# Designing a minibinder for a Gordonia DUF3263 protein

The target is a DUF3263 domain-containing protein from Gordonia.

Target sequence: MTVHQLRPNNERRNLPADNQTTPLDFLAQWYRHGGGSDQEIFETFGITSREYFSHILETLDDEHSDFSVATVAAIRSVARRRLWLAS

Starting minibinder, 90 residues: SDYEELKQEFLALHDAAMQYEDLDLETKKKKIKIYKKELKKIKKDIKKYKAKADESEKESYEYFEIELEDLEEYADALEAELEEEEKKAQ

Predicted structure:
């Protein structure tokens, strides 16, 4: 079965790495709406919002994103906002 | 408090700005000008309130400044994309 929602996360709670919706693709869809609810993030990726947005910020340090510069900046700002408001 | 009022103003600006990428060229141009002006005003207020804040409040303003920097980068990126769109409209 290729559907990963039926399997536990790996030992570090890393996000799924296969052909499913990537963390960046999810946030590119949802950043205009604040990045998705805690429940949507958990249902999609099996991790907390804090883990998810921390992962986004680590991923955005990669200089090879296919998104526009403005979209990357928007995504970064939403991820950091979510962590700021959660703290 | 001054902190909470400014934070709410900033969050509303952040929400509005996340819609700007989809705007038409003329509307986007106007909105980016206003957006940058409002960011500068908030930045000035943060510095003013931070200077008179106690140590715990100073730390809160520092997190706020990081978020403001994120939005400044977004504003710059929007301007760069606006310039590209204007070239294509020629």
């Amino acid at each position: 079965m290729t559907v990963h929602q039926l399997r536990p996360n790996n030992e570090r709670r890393n996000l799924p790495a296969d052909n499913q919706t990537t963390p960046l693709d999810f946030l590119a869809q949802w950043y205009r709406h604040g990045g998705g609810s805690d429940q949507e993030i958990f249902e999609t990726f099996g991790i907390t919002s804090r883990e998810y947005f921390s992962h986004i910020l680590e991923t955005l340090d990669d200089e090879h994103s296919d998104f526009s510069v403005a979209t990357v900046a928007a995504i970064r700002s939403v991820a950091r906002r979510r962590l700021w408001l959660a703290s | 408090s001054d902190y909470e009022e400014l934070k709410q103003e900033f969050l509303a600006l952040h929400d509005a700005a996340m819609q700007y990428e989809d705007l038409d060229l003329e509307t986007k141009k106007k909105k980016i000008k206003i957006y940058k002006k409002e960011l500068k005003k908030i930045k000035k207020d943060i510095k003013k309130y931070k200077a008179k804040a106690d140590e715990s409040e100073k730390e809160s303003y520092e997190y706020f400044e990081i978020e403001l920097e994120d939005l400044e980068e977004y504003a710059d990126a929007l301007e760069a994309e606006l310039e590209e769109e204007e070239k294509k409209a020629q």

Every structure and binding outcome described here comes from computation, and none has been measured.

## Helix 1 beside the target's Trp84

The first candidate changes the binder's lysine 7 to methionine, and it scores far below the starting design. Both side chains rest against the target's Trp84, but hydrogen bonds elsewhere disappear, including one from the binder's Leu11 backbone to the target's Arg81. Covering the tryptophan is apparently not all that matters here.

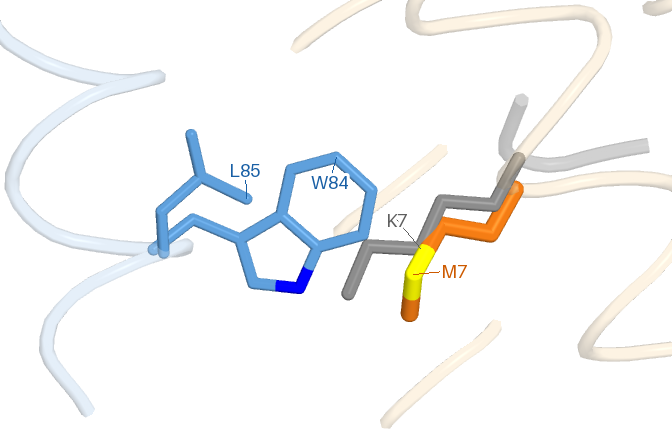
Lysine 7 to methionine near the target's Trp84 and Leu85, with the old side chain gray, the new one orange and target residues blue. Only one of the repeated predictions is pictured each time, with dashes for its possible hydrogen bonds; the text goes by what most predictions agree on, which may be fewer bonds.

Changing lysine 7 to phenylalanine is also predicted to be very damaging. The model cannot place this binder reliably, so there are no new contacts to read. A rigid ring may fit poorly where lysine's flexible chain lies against the target's Trp84. The starting design remains the running best.

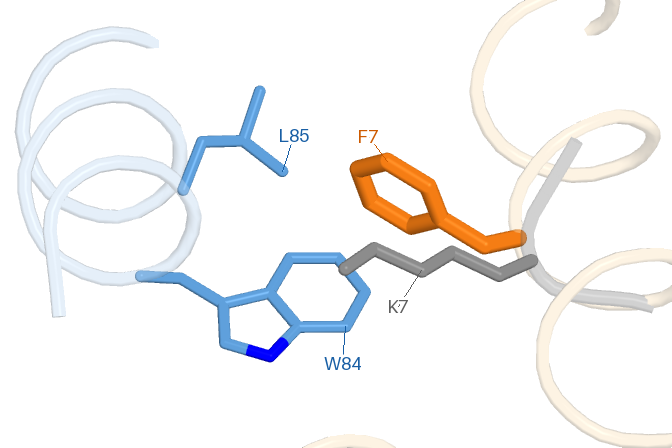
Lysine 7 to phenylalanine, laid onto the earlier design's pose, with the target's Trp84 and Leu85.

## Helix 3 along the target

With the binder's isoleucine 66 changed to proline, the candidate scores below the running best. Isoleucine leans on the target's Arg80, while proline makes no lasting contact. Proline also lacks the backbone NH that a helix uses for hydrogen bonding, so it may distort helix 3.

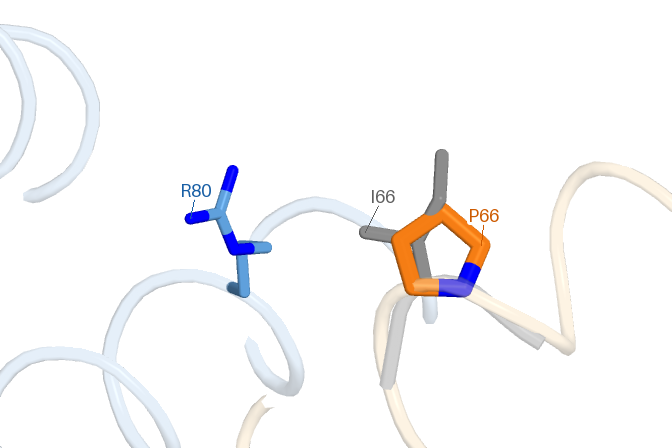
Isoleucine 66 to proline, beside the target's Arg80.

The calculation strongly disfavors changing the binder's leucine 78 to phenylalanine. Leucine only grazes the target's Ala70, yet the variant has no dependable docked position. Perhaps the larger ring disturbs packing around helix 3.

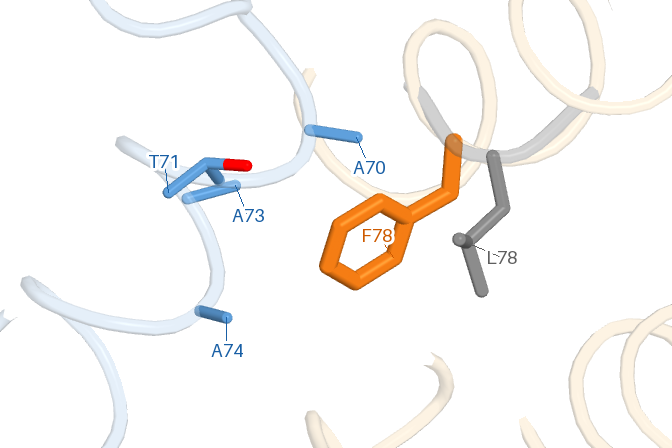
Leucine 78 to phenylalanine, with the target's Ala70, Thr71, Ala73 and Ala74.

Turning the binder's glutamate 81 into histidine makes binding much less likely, by the model. Glutamate hydrogen-bonds to the target's Ser68 and the backbone of its Ala70, whereas histidine leaves the whole placement uncertain. The ring may be an awkward shape for this spot, where a target helix begins.

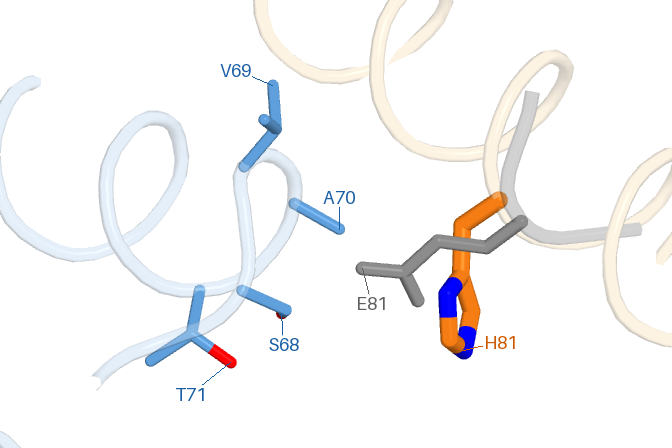
Glutamate 81 to histidine, with the target's Ser68, Val69, Ala70 and Thr71.

Next the binder's leucine 71 becomes tyrosine, and the candidate is predicted to bind far more weakly. Leucine brushes the target's Ser77, and tyrosine finds no consistent partner. The binder's nearby Glu67 also stops packing against the target's Arg81, which suggests that the added bulk shifts its neighbors.

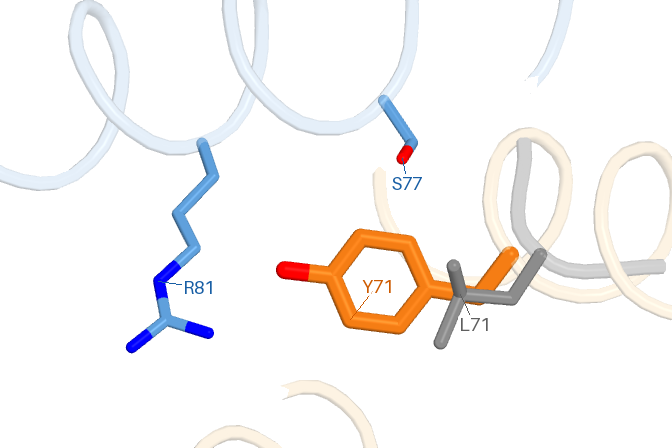
Leucine 71 to tyrosine, near the target's Ser77 and Arg81.

## The rim around the target's Trp84

A change from tyrosine 3 to arginine in the binder's helix 1 scores far below the running best. The tyrosine has only a glancing contact with the target's Trp84, but with arginine no trustworthy complex emerges. So light a contact hardly explains the drop, though added positive charge may be unwelcome on this arginine-rich target.

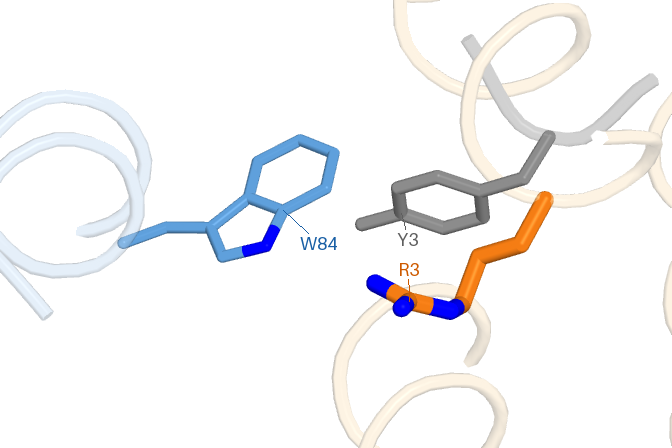
Tyrosine 3 to arginine, next to the target's Trp84.

Swapping the binder's lysine 7 for arginine is heavily disfavored. The charge and the contact with the target's Trp84 both survive. However, the binder's Phe10 comes off that tryptophan, and its Leu11 loses both packing with the target's Leu85 and a backbone hydrogen bond to Arg81. Given the methionine and phenylalanine results, lysine's particular mix of slim chain and charged tip seems to matter.

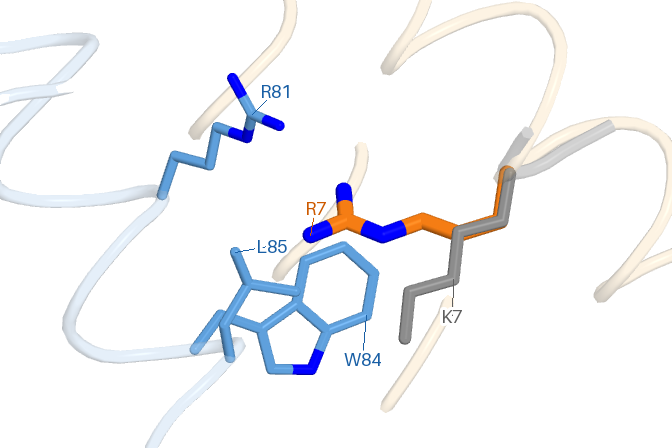
Lysine 7 to arginine, with the target's Arg81, Trp84 and Leu85.

## Helix 3 beside the target's Ser68

When the binder's glutamate 81 becomes serine, the score is essentially unchanged, and the starting design stays the running best. Serine does not maintain the hydrogen bonds to the target's Ser68 and Ala70, so these appear dispensable. Histidine's problem therefore probably lies in what it adds.

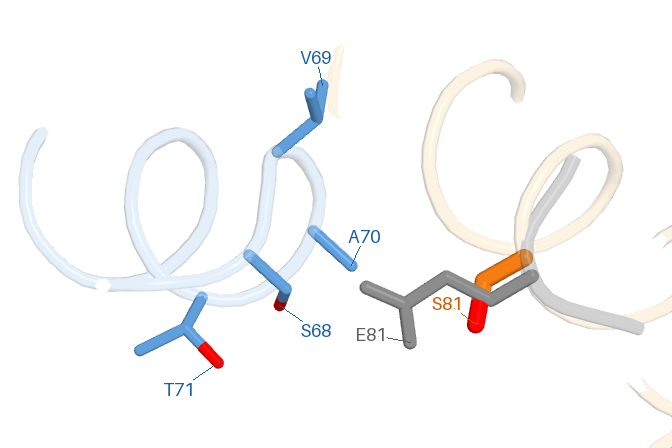
Glutamate 81 to serine, with target residues Ser68 through Thr71.

## Helix 1 and the adjoining loop

Changing the binder's phenylalanine 10 to tyrosine is predicted to be advantageous, and this candidate becomes the running best. Tyrosine keeps a ring against the target's Trp84 and adds a hydroxyl, which could suit a partly exposed position. The contacts do not explain the gain: no new ones appear, and the binder's Gln19 and Glu21 lose hydrogen bonds to the target's Arg32 backbone and Tyr31, respectively.

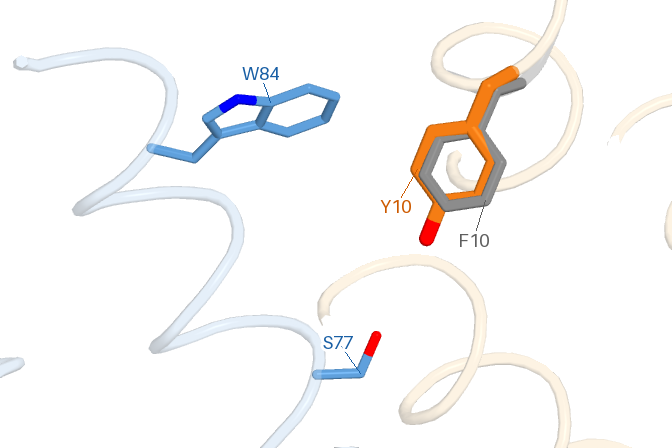
Phenylalanine 10 to tyrosine, with the target's Ser77 and Trp84.

With Tyr10 carried forward, changing the binder's glutamate 21 to aspartate is tolerated by the calculation, without any gain. Neither version of this loop residue holds a persistent target contact in this comparison, so shortening it has little to disrupt. Glutamate stays.

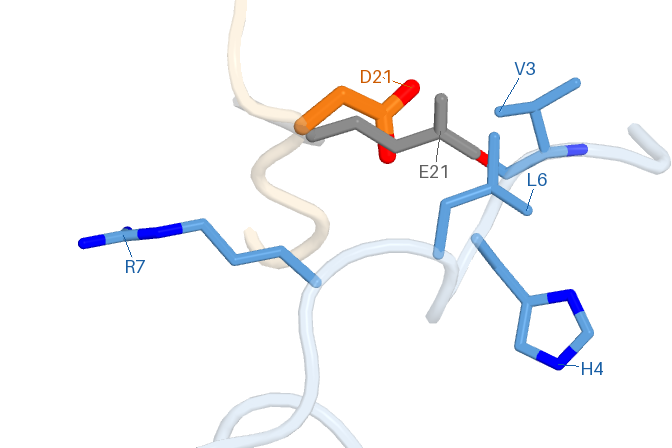
Glutamate 21 to aspartate, with the old binder laid onto the new pose and the target's Val3, His4, Leu6 and Arg7 drawn.

## Helix 3 from the target's Trp84 to its Val69

Replacing the binder's tyrosine 63 with lysine scores about level with the running best and is not kept. Both residues only skim the target's Trp84, so the ring seems to contribute little. Elsewhere the binder's Ile66 loses touch with the target's Arg80, while its Gln19 regains the hydrogen bond to the target's Arg32 backbone.

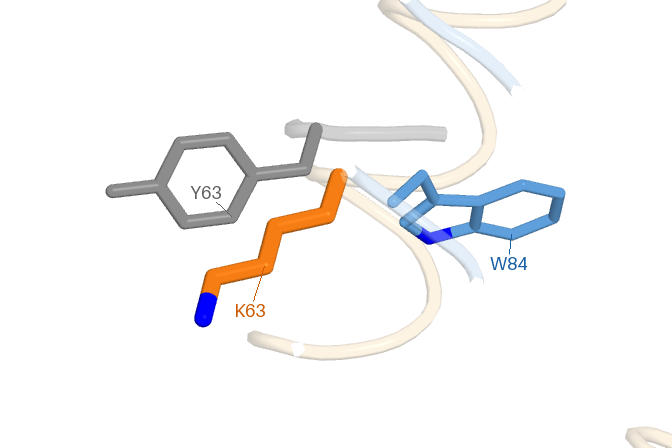
Tyrosine 63 to lysine, beside the target's Trp84.

The binder's glutamate 67 then changes to valine, and the candidate is predicted to bind more tightly. It takes over as the running best, carrying both Tyr10 and Val67. Valine gives up glutamate's hydrogen bond to the backbone of the target's Arg81 but still packs against Arg80 and Trp84.

An acid might seem the natural partner for an arginine-rich patch. However, arginine's stalk and tryptophan's ring offer a largely nonpolar surface, and valine can plausibly cover it without the cost of pulling a charge out of water.

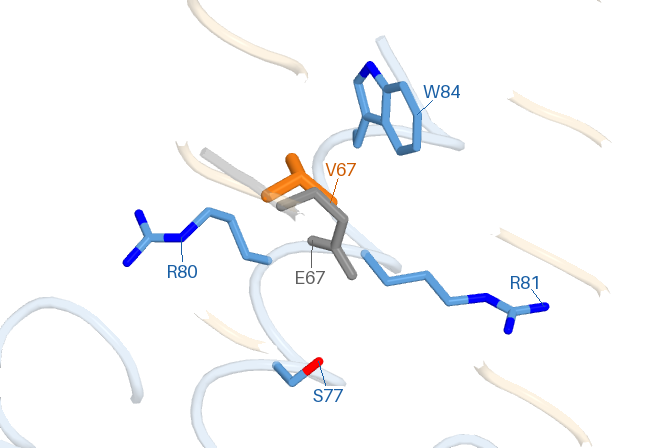
Glutamate 67 to valine, among the target's Ser77, Arg80, Arg81 and Trp84.

Changing the binder's alanine 77 to glutamine scores far below the new running best. Glutamine still meets the target's Val69 and Ala70, but the binder's Glu73 loses its salt bridge to the target's Arg76, and its Glu81 lets go of the target's Ser68. The longer, polar side chain probably crowds a close nonpolar fit.

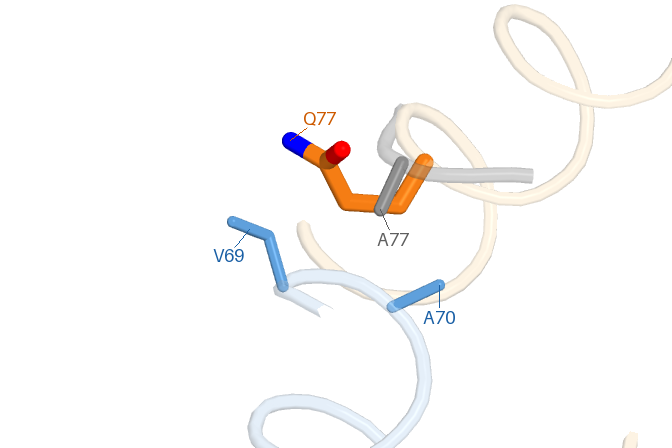
Alanine 77 to glutamine, facing the target's Val69 and Ala70.

The binder's leucine 78 is changed to phenylalanine again, now alongside Tyr10 and Val67, and the model finds it less likely to bind. This time the complex can be placed, and the ring, like leucine, only just reaches the target's Ala70. Farther off, the binder's Met18 gains contact with the target's Arg32 and loses it with Val78. In both backgrounds, the extra bulk appears to unsettle the fit.

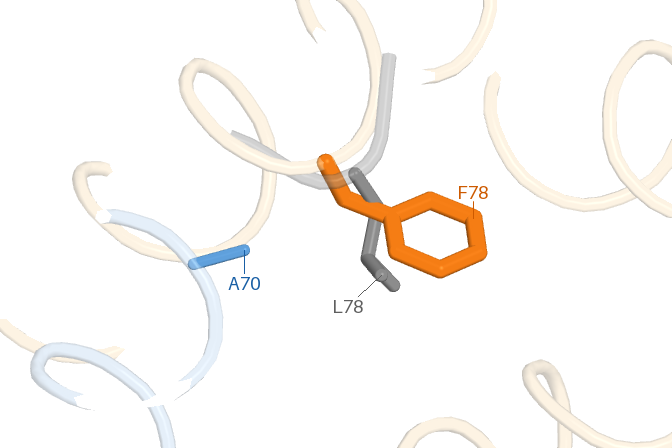
Leucine 78 to phenylalanine, near the target's Ala70.

## The loop near the target's Arg32

Shortening the binder's glutamate 21 to aspartate in this background makes little difference to the score. Here glutamate lies against the target's Arg32 and forms a salt bridge with it, while aspartate keeps no regular contact. That ion pair seems to be worth little, as is common where water competes for the charges.

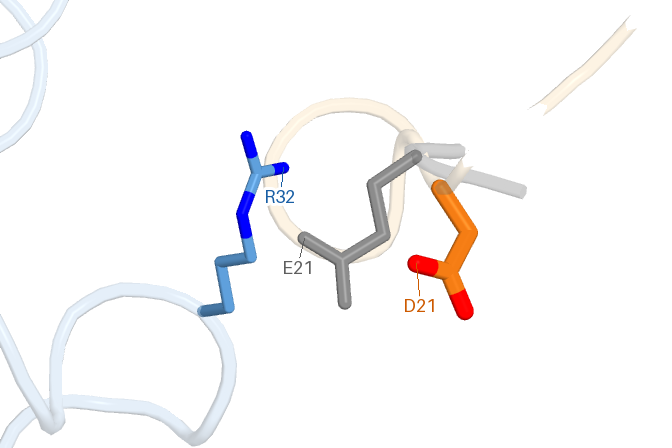
Glutamate 21 to aspartate, beside the target's Arg32.

Lengthening the binder's aspartate 22 to glutamate is likewise predicted to be neutral. Neither side chain stays in touch with the target. Nearby binder residues pick up contacts with the target's Tyr31 and Arg32, and the binder's Glu81 loses its bond to the target's Ser68, with no net benefit. Neither loop change is adopted.

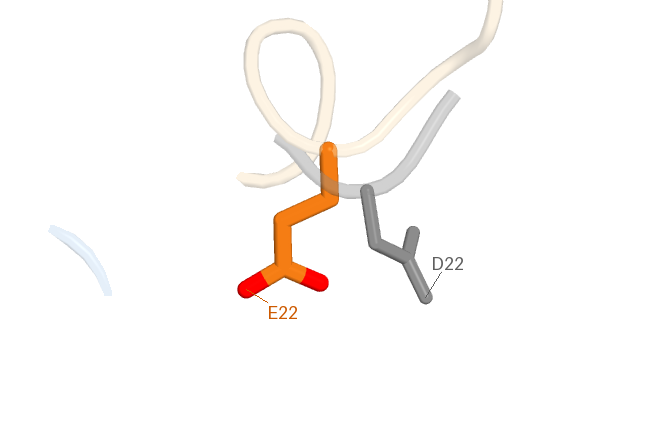
Aspartate 22 to glutamate, with no target residue close enough to be drawn.

## Around the target's Arg80 and Arg81

The calculation neither favors nor disfavors changing the binder's tyrosine 63 to tryptophan. With Val67 present, tyrosine already packs against the target's Arg80 and Trp84, and the larger ring does the same. Taken with the lysine result, this suggests a permissive position. Tyrosine is retained.

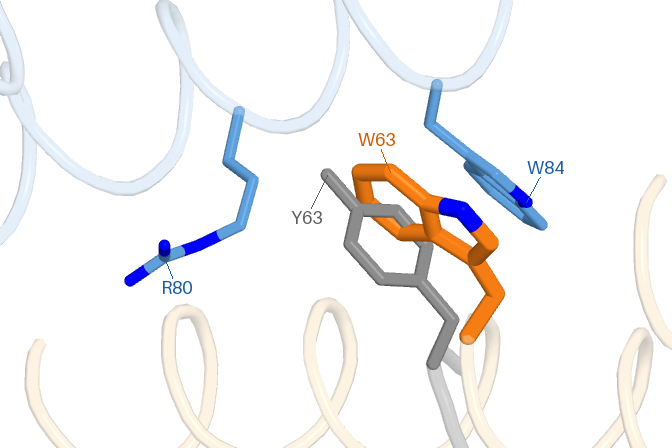
Tyrosine 63 to tryptophan, with the target's Arg80 and Trp84.

Changing the binder's aspartate 15 to valine leaves it about as likely to bind, by the model, so the running best stands. Aspartate's salt bridge with the target's Arg81 gives way to a faint touch, and the binder's His14 loses its hydrogen bond to the same arginine. These polar links may only just repay the cost of shedding water.

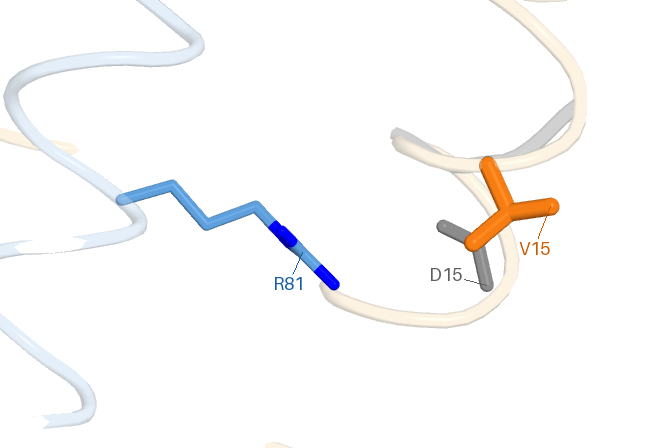
Aspartate 15 to valine, beside the target's Arg81.

## What this target wants from a binder

The best design overall differs from the start by phenylalanine 10 to tyrosine and glutamate 67 to valine. It scores above the starting design, and its interface is predicted with confidence.

Final sequence: SDYEELKQEYLALHDAAMQYEDLDLETKKKKIKIYKKELKKIKKDIKKYKAKADESEKESYEYFEIVLEDLEEYADALEAELEEEEKKAQ

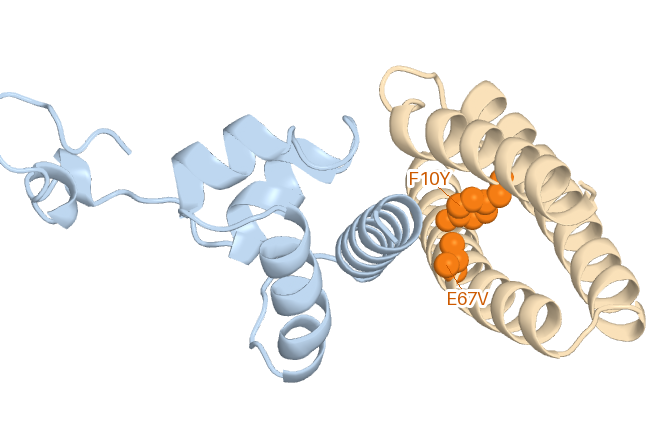
The whole final complex, with the target pale blue, the binder pale orange and the side chains that differ from the start as orange spheres.

The predictions favor a well-packed cradle around the target's Trp84 and Arg80. The binder supplies it with lysine at 7, tyrosine at 10, isoleucine at 66 and a compact, nonpolar valine at 67, supported by Tyr3, Tyr63 and Phe64. At the other end of the interface, they favor a small alanine at 77 against the target's Val69 and Ala70.

Between those regions, the binder's Leu11, His14, Met18, Asp70 and Tyr74 line the target's helix with nonpolar packing and polar links, while Glu73 pairs with the target's Arg76. No candidate changes these, so their roles rest on modelled contacts alone. The side-chain salt bridges and hydrogen bonds at binder positions 15, 21 and 81 each look expendable, and positions 22 and 63 accept the alternatives tried.

The predictions argue against methionine, phenylalanine or arginine at binder position 7, arginine at 3, proline at 66, glutamine at 77 and histidine at 81. They also disfavor aromatic rings in place of the leucines at 71 and 78, even though those residues scarcely meet the target.